# Swaps at the interface of a minibinder for an ABM domain-containing protein

The target is an ABM domain-containing protein from an unclassified *Curtobacterium*.

Target sequence: MTELIVVVATLRPKQGSAEALSALVEQYVPVGQQDEGNLRYALHEAGEGILVMLEQWRDQQALEAHGANPAFTEFSTAAKDLLDGPLEVKVLRPRPLGDTAKGAL

Starting binder: MKKKKEKSDEDERERSREIMERLTQLYLELLEILGDKEEAKKEALEFARENYGEQAPYQFMFYLNFYLQ

Modelled complex:
């Protein structure tokens, strides 16, 4: 039995590293979108160089495989020194309500 | 009268960093004792859920993949 997984990942750049972090994330986005089971991988800005990735995965296994993908490891190695603090991740279970176009991702 | 508690974004981020550091130390100790990365990871993730809430094992899972490889 599969459960759709929504992820909110926040990336906070070190002072002076916002442009470098953004460029690295932009290069990675199409790579992450090719991971098996990825349904949505959408980059957002939150101001002050902070980036937020809004993600949807087919199930928990797809999310775990994404985190273990060598491409993600390469990205994380490059990004680690550009971040101010740990990658902040929230994993959410959808609660669809009302109009599907408005109440579900 | 309800006692007010002030938090800043920096306090919450510092708390999160402290939790990740504690879980990292636990993982490394478990790895030493068990000699198996997957078992050490499983036990550390379970400890995270039991002690730091439902989101902690997800946060630590990505922390492991992102920072500790």
């Amino acid at each position: 039995m599969t459960e759709l997984i929504v992820v909110v990942a926040t990336l906070r750049p070190k002072q002076g590293s916002a442009e470098a972090l953004s460029a690295l994330v932009e290069q990675y986005v199409p790579v992450g979108q090719q991971d098996e089971g990825n349904l949505r991988y959408a980059l957002h800005e939150a101001g002050e160089g902070i980036l937020v990735m809004l993600e949807q995965w087919r199930d928990q296994q797809a999310l775990e495989a994404h985190g273990a993908n060598p491409a993600f490891t390469e990205f994380s190695t490059a990004a680690k020194d550009l971040l101010d603090g740990p990658l902040e991740v929230k994993v959410l279970r959808p609660r669809p309500l009302g109009d599907t176009a408005k109440g579900a991702l | 009268m309800k006692k007010k508690k002030e938090k800043s974004d920096e306090d919450e981020r510092e708390r999160s960093r402290e939790i990740m550091e504690r879980l990292t130390q636990l993982y490394l100790e478990l790895l030493e004792i068990l000699g198996d990365k997957e078992e050490a990871k499983k036990e550390a993730l379970e400890f995270a859920r039991e002690n730091y809430g439902e989101q902690a094992p997800y946060q630590f899972m990505f922390y492991l993949n992102f920072y500790l490889q």

Structures and outcomes alike are computed: each verdict is read from a modelled interface, and none has been measured.

## Round 1: P57->Y and Y63->N

P57->Y on helix 3 and Y63->N in the loop after it are tried together on the starting design, the first parent. The pair far outperforms it in silico and becomes the new parent.

P57 has no steady contact with the target. Y57 rests against target E64 and hydrogen-bonds to it. Y63 sits against target P86; N63 keeps that contact, adds target L87, and its side chain hydrogen-bonds to the L87 backbone. The pose also shifts, and binder R49 gains a salt bridge with target E64. The new polar contacts probably help, but the round cannot say which swap matters more.

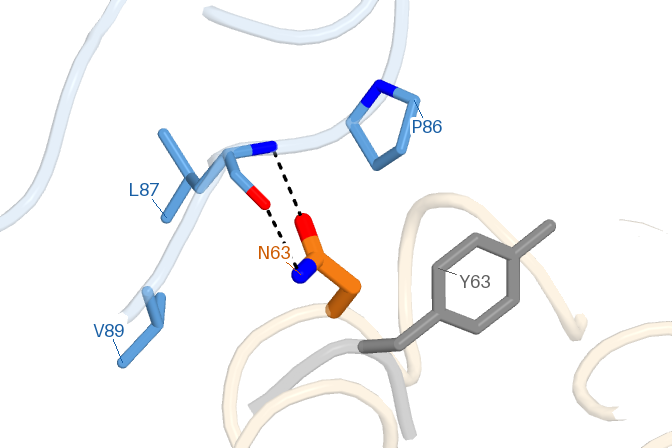
Close-up of Y63->N, with the old side chain in gray, the new one in orange and target residues P86, L87 and V89 in blue. Only one of the repeated predictions is pictured each time, with dashes for its possible hydrogen bonds; a bond that most other predictions lack is treated as absent in the text.

## Round 2: Y58->W and N63->E

Y58->W on helix 3 joins N63->E in the loop. Together they underperform the parent in silico, so the parent stays.

Y58 hydrogen-bonds to target Q60 and lies against Q60, L63 and V91. W58 keeps all that packing and adds E64, but loses the hydrogen bond. E63 still touches target P86, yet gives up L87 and the bond to its backbone. The likely cost is in these lost polar contacts, since packing at position 58 is fully kept. The two swaps are not separated.

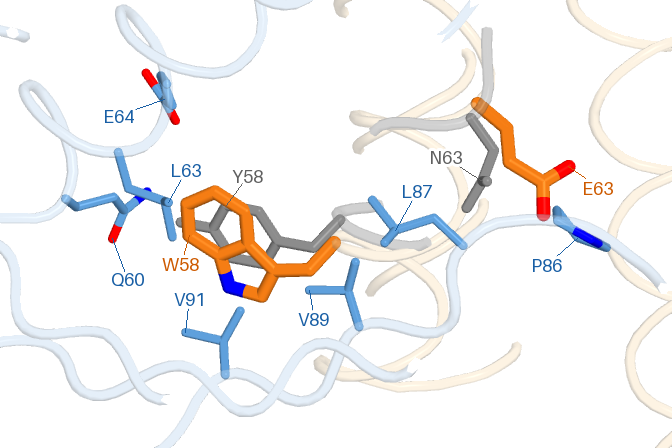
Close-up of Y58->W and N63->E, with target residues Q60, L63, E64, P86, L87, V89 and V91.

## Round 3: M61->E and F62->S

The neighbors M61->E and F62->S, both on helix 3, change at once. This version underperforms the parent in silico and is not carried forward.

M61 sits against target E64; E61 places a second negative charge near it. F62 fills a patch formed by target L63, H66, G67, F72 and V89, while S62 touches only V89. The pose shifts, and R49 and Y57 lose their contacts with target E64, although binder R17 gains a salt bridge with target D84. A small polar serine probably cannot replace phenylalanine's apolar bulk, though the share owed to each swap is unknown.

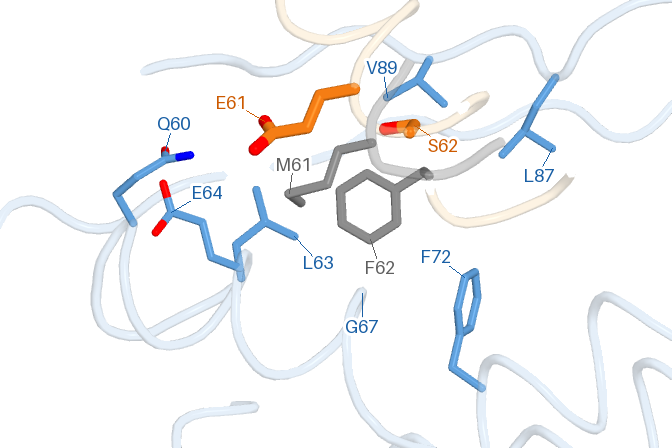
Close-up of M61->E and F62->S, with target residues Q60, L63, E64, G67, F72, L87 and V89.

## Round 4: Q55->M and Y67->S

Here Q55->M on helix 3 is paired with Y67->S near the C-terminus. The pair far underperforms the parent in silico, which remains in place.

The Q55 side chain hydrogen-bonds to the backbone of target V91. M55 rests against target K90 instead, without that bond. Y67 sits against target P86, and S67 reaches nothing steadily. Elsewhere, R49 loses its salt bridge with target E64. Methionine's side chain is a poor substitute for glutamine's amide beside an exposed backbone, which may explain part of the drop; the loss of Y67 may contribute too.

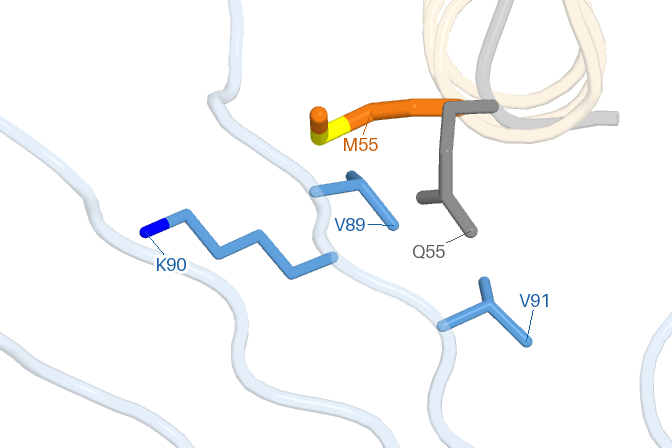
Close-up of Q55->M, with target residues V89, K90 and V91.

## Round 5: L64->P and N65->G

Two adjacent loop residues change: L64->P and N65->G. The result outperforms the parent in silico and takes its place.

L64 makes no steady contact, whereas P64 lies against target F72, T73 and S76. The N65 side chain hydrogen-bonds to target T77; G65 has no side chain to do so, but its backbone hydrogen-bonds to target S76. F66, next along the binder, also gains contact with target L83. The added apolar contact from P64 is a plausible reason for the gain, although glycine may be just as important.

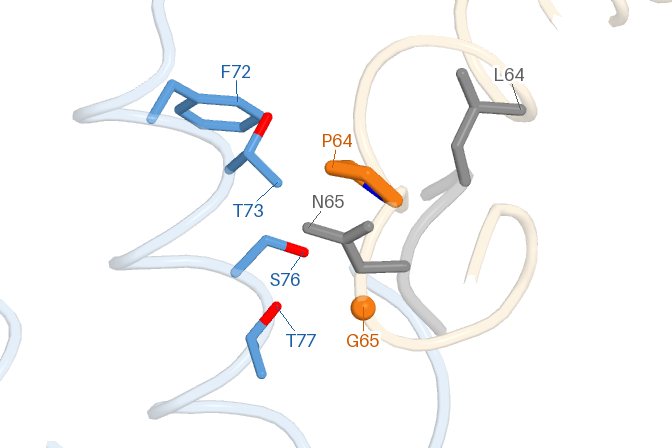
Close-up of L64->P and N65->G, with target residues F72, T73, S76 and T77.

## Round 6: Q59->H and Y67->D

Q59->H on helix 3 comes with Y67->D in the C-terminal loop. Together they far underperform the parent in silico, and neither is kept.

The Q59 side chain hydrogen-bonds to the backbone of target L87 and V89. H59 rests against target E88 and V89 but makes neither bond. D67 loses Y67's contact with target P86. Binder R13 gains a salt bridge with target E88, while the G65 backbone loses its bond to target S76. Losing glutamine's two backbone contacts probably hurts, but Y67->D clouds the reading.

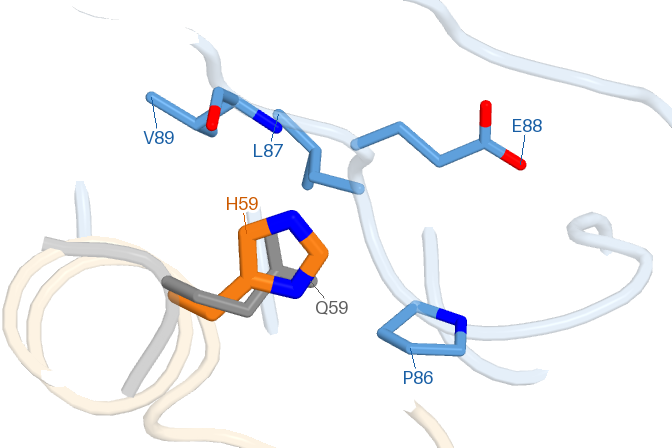
Close-up of Q59->H, with target residues P86, L87, E88 and V89.

## Round 7: E6->V, S16->I, E32->K and F66->Y

Four swaps arrive together: E6->V in the N-terminal loop, S16->I and E32->K on helix 1, and F66->Y in the C-terminal loop. The combination outperforms the parent in silico and becomes the new parent.

Positions 6 and 32 touch nothing on the target before or after. I16 just grazes target P86 and E88, where S16 reaches neither. Y66 keeps F66's contacts with target K80 and P86 but drops L83 and G85. Binder R13 now hydrogen-bonds to the backbone of target D84, while R49 loses its salt bridge with target E64. These mixed contacts do not clearly explain the gain, and no single swap can claim it.

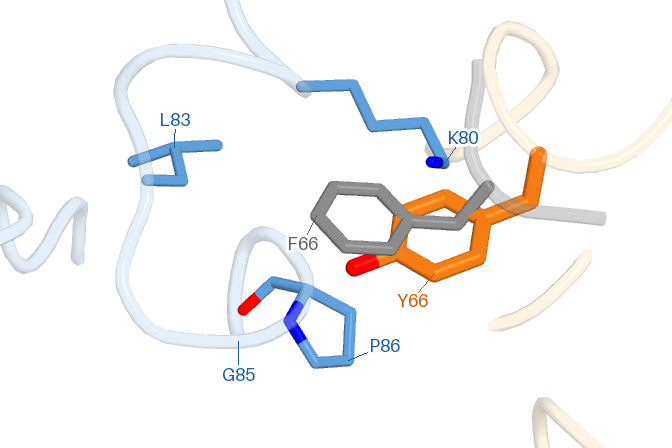
Close-up of F66->Y, with target residues K80, L83, G85 and P86.

## Round 8: E10->K and E29->K

Two helix 1 glutamates are reversed in charge: E10->K and E29->K. The variant performs on par with the parent in silico, so the parent stays.

Neither glutamate has a steady contact with the target, and neither lysine finds one. With both positions away from the modelled interface, the lack of effect is unsurprising.

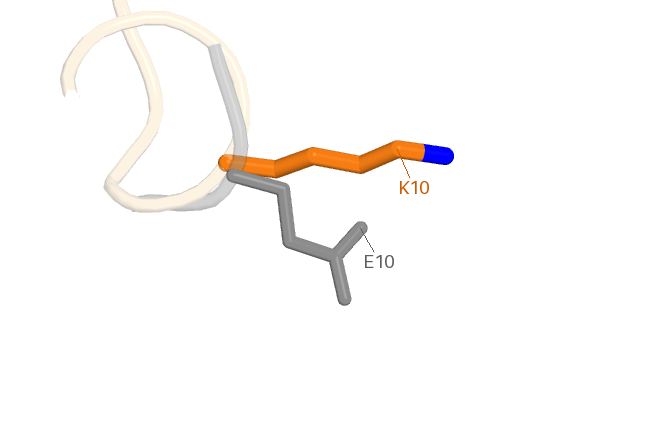
Close-up of E10->K, where no target residue is close enough to be drawn.

## Round 9: Q25->E, Y58->K, M61->K and G65->N

This round combines Q25->E on helix 1, Y58->K and M61->K on helix 3, and G65->N in the loop. It far underperforms the parent in silico and is set aside.

Position 25 has no target contact either way. Y58 hydrogen-bonds to target Q60 and lies against L63 and V91; K58 keeps only V91. K61 still rests against target E64, as M61 does. N65 gains side-chain contacts with target S76 and K80, replacing glycine's backbone bond to S76. The clearest loss is at position 58, where lysine lacks tyrosine's aromatic ring, but four simultaneous swaps prevent a firm assignment.

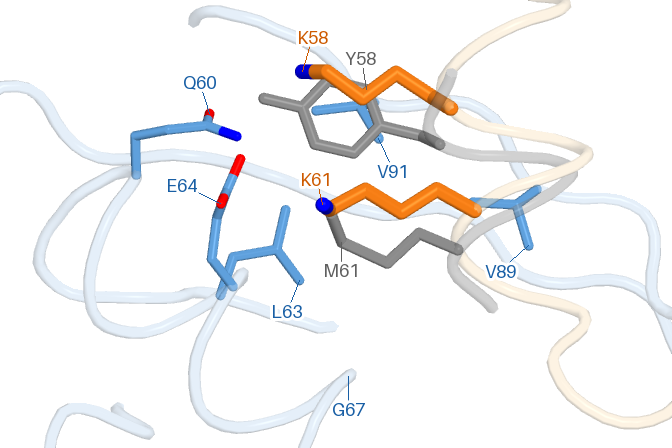
Close-up of Y58->K and M61->K, with target residues Q60, L63, E64, G67, V89 and V91.

## Round 10: Q59->E and F62->L

Q59->E and F62->L change two helix 3 residues that face the target. The pair underperforms the parent in silico, and the parent holds.

Q59 hydrogen-bonds through its side chain to the backbone of target L87 and V89; E59 only grazes V89. L62 still covers target L63, F72 and V89 but no longer reaches H66 or G67. The lost hydrogen bonds at 59 are a likely cause, with the smaller side chain at 62 a possible second one.

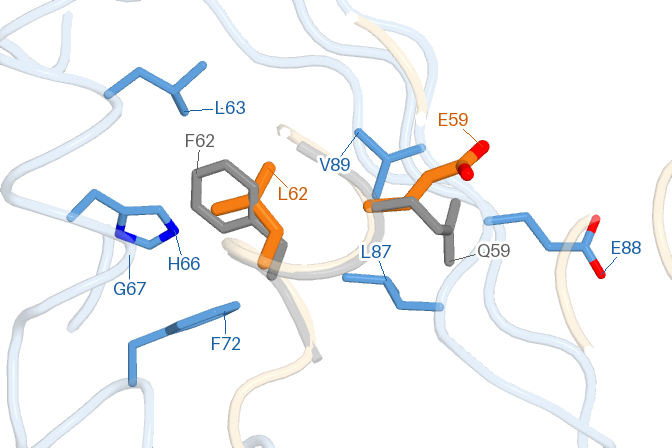
Close-up of Q59->E and F62->L, with target residues L63, H66, G67, F72, L87, E88 and V89.

## Round 11: S8->P and I33->E

S8->P falls in the N-terminal loop and I33->E on helix 1. In silico the variant matches the parent, which is retained.

None of the four side chains, old or new, has a steady target contact. The modelled interface therefore offers little reason for a change in either direction.

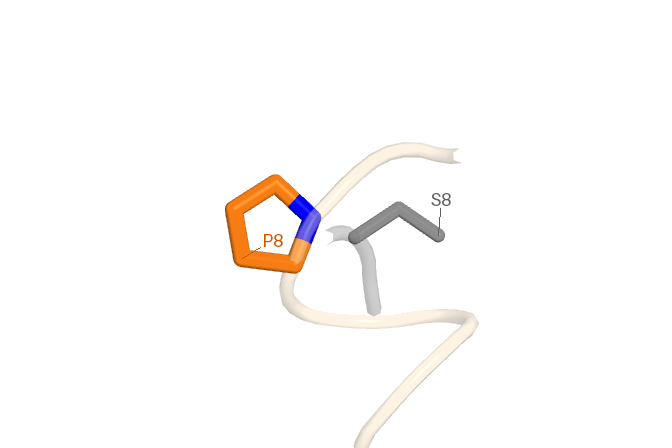
Close-up of S8->P, where no target residue is close enough to be drawn.

## Round 12: I16->F and Y66->L

I16->F on helix 1 is tested with Y66->L in the C-terminal loop. The two together come out level with the parent in silico, so nothing is carried forward.

I16 grazes target P86 and E88, while F16 sits firmly against both and adds L87. L66 keeps Y66's contacts with target K80 and P86. Leucine is apolar and large enough to preserve that contact, which may be why losing the aromatic ring costs little here. A small gain at 16 could also be hiding a small loss at 66.

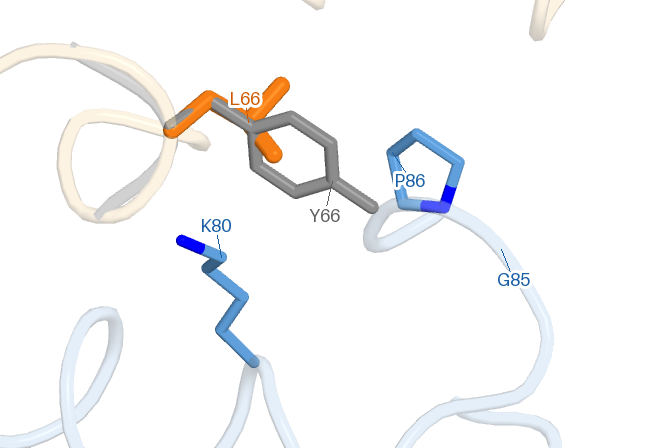
Close-up of Y66->L, with target residues K80, G85 and P86.

## Round 13: R13->F and M20->L

Both swaps are on helix 1: R13->F and M20->L. This version far underperforms the parent in silico and is dropped.

R13 forms salt bridges with target D84 and E88 and hydrogen-bonds to the D84 backbone, despite lying close to the like-charged target R12. F13 keeps only the packing against R12. L20 rests against target P86 just as M20 does. The loss of a positive charge facing two acidic residues is the likeliest reason, though M20->L is not tested alone.

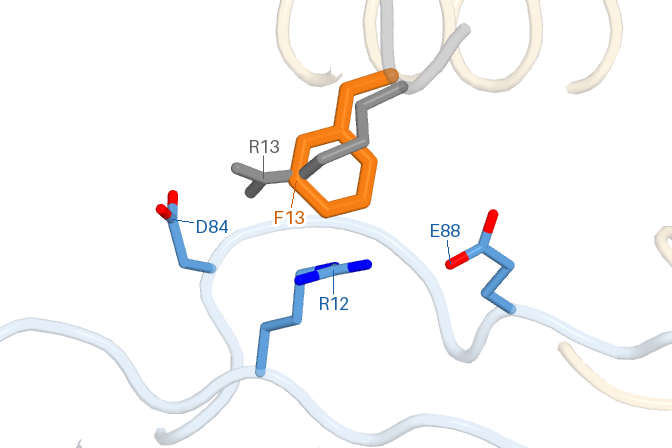
Close-up of R13->F, with target residues R12, D84 and E88.

## Round 14: M20->I, Y58->Q, Q59->K and G65->Y

M20->I on helix 1, Y58->Q and Q59->K on helix 3, and G65->Y in the loop are made together. The variant far underperforms the parent in silico, and the parent stays.

In the parent, M20 sits against target P86, Y58 and Q59 make the contacts already described, and the G65 backbone hydrogen-bonds to target S76. For the variant, the model settles on no trustworthy placement against the target, so its new contacts cannot be read. The contacts cannot show which swap is responsible.

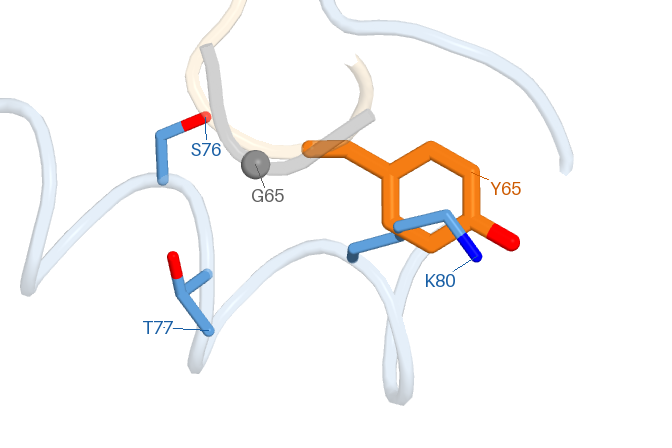
Close-up of G65->Y, with the variant laid onto the earlier design's pose and target residues S76, T77 and K80 drawn.

## Round 15: E54->V and M61->E

E54->V and M61->E both alter helix 3. They underperform the parent in silico and are not adopted.

E54 only grazes target Q60 and R93, and V54 touches neither steadily. M61 rests against target E64; E61 makes just slight contact with E64 and G67. Y57 also loses its hydrogen bond and packing with target E64. Placing one glutamate near another is probably unfavorable, although E54->V may add to the loss.

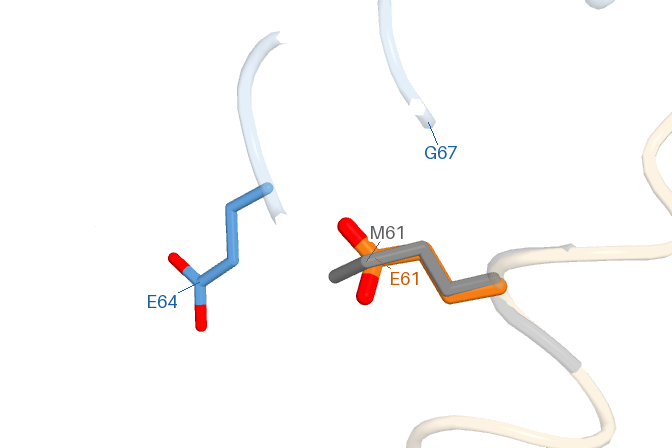
Close-up of M61->E, with target residues E64 and G67.

## Round 16: N63->I and Y66->V

Two loop swaps, N63->I and Y66->V, are made together. They far underperform the parent in silico, leaving it unchanged.

N63 sits against target P86 and L87 and hydrogen-bonds to the L87 backbone. I63 loses all of this and only grazes target S76. V66 keeps Y66's contact with target K80 but not with P86. M20, Y57 and P64 also lose target contacts. Isoleucine's side chain cannot form asparagine's hydrogen bond, a probable part of the cost, while the smaller V66 may account for some of the rest.

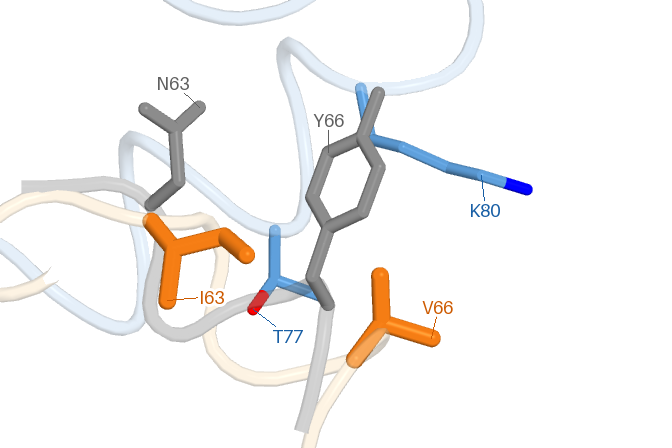
Close-up of N63->I and Y66->V, with the old binder laid onto the new pose and target residues T77 and K80 drawn.

## The design that comes out on top

The overall best is the design from round 7, which far outperforms the starting binder in silico. It carries E6->V, S16->I, E32->K, P57->Y, Y63->N, L64->P, N65->G and F66->Y.

Final binder: MKKKKVKSDEDERERIREIMERLTQLYLELLKILGDKEEAKKEALEFARENYGEQAYYQFMFNPGYYLQ

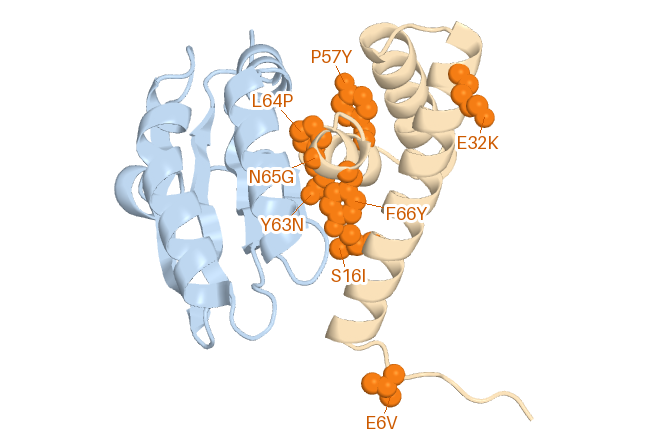
The whole final complex, with the target in pale blue, the binder in pale orange and the side chains that differ from the start as orange spheres.

## What this target wants from a binder

The predictions favor a binder that uses helix 3 and the loop after it as its main contact surface, with helix 1 adding charge. On helix 3, they favor glutamine at 55 and 59, where the side chains hydrogen-bond to the backbone of target V91, L87 and V89. Every round that replaces either one loses ground, always alongside another swap. Tyrosine at 58 combines packing with a hydrogen bond to target Q60, and tryptophan, lysine and glutamine all appear in losing rounds. Phenylalanine at 62 suits the apolar patch around target L63 and F72; serine leaves most of it uncovered, and leucine covers less.

Near target E64, the predictions favor tyrosine at 57 and methionine at 61. Glutamate at 61 is best avoided, as it appears in two losing rounds. Lysine there keeps the contact, but its only test is too crowded to judge.

In the loop, asparagine at 63 is favored for its bond to the L87 backbone, and proline-glycine at 64 and 65 is favored as a pair. Position 66 seems to need enough bulk to reach both target K80 and P86: tyrosine and leucine do so, while valine loses P86.

On helix 1, arginine at 13 answers the acidic pair D84 and E88, and an uncharged replacement looks risky. Positions 8, 10, 29 and 33 make no target contact and tolerate the swaps tried, so they offer room for changes made for other reasons. Most of these lessons come from combined swaps, so single-swap tests would be needed to firm them up.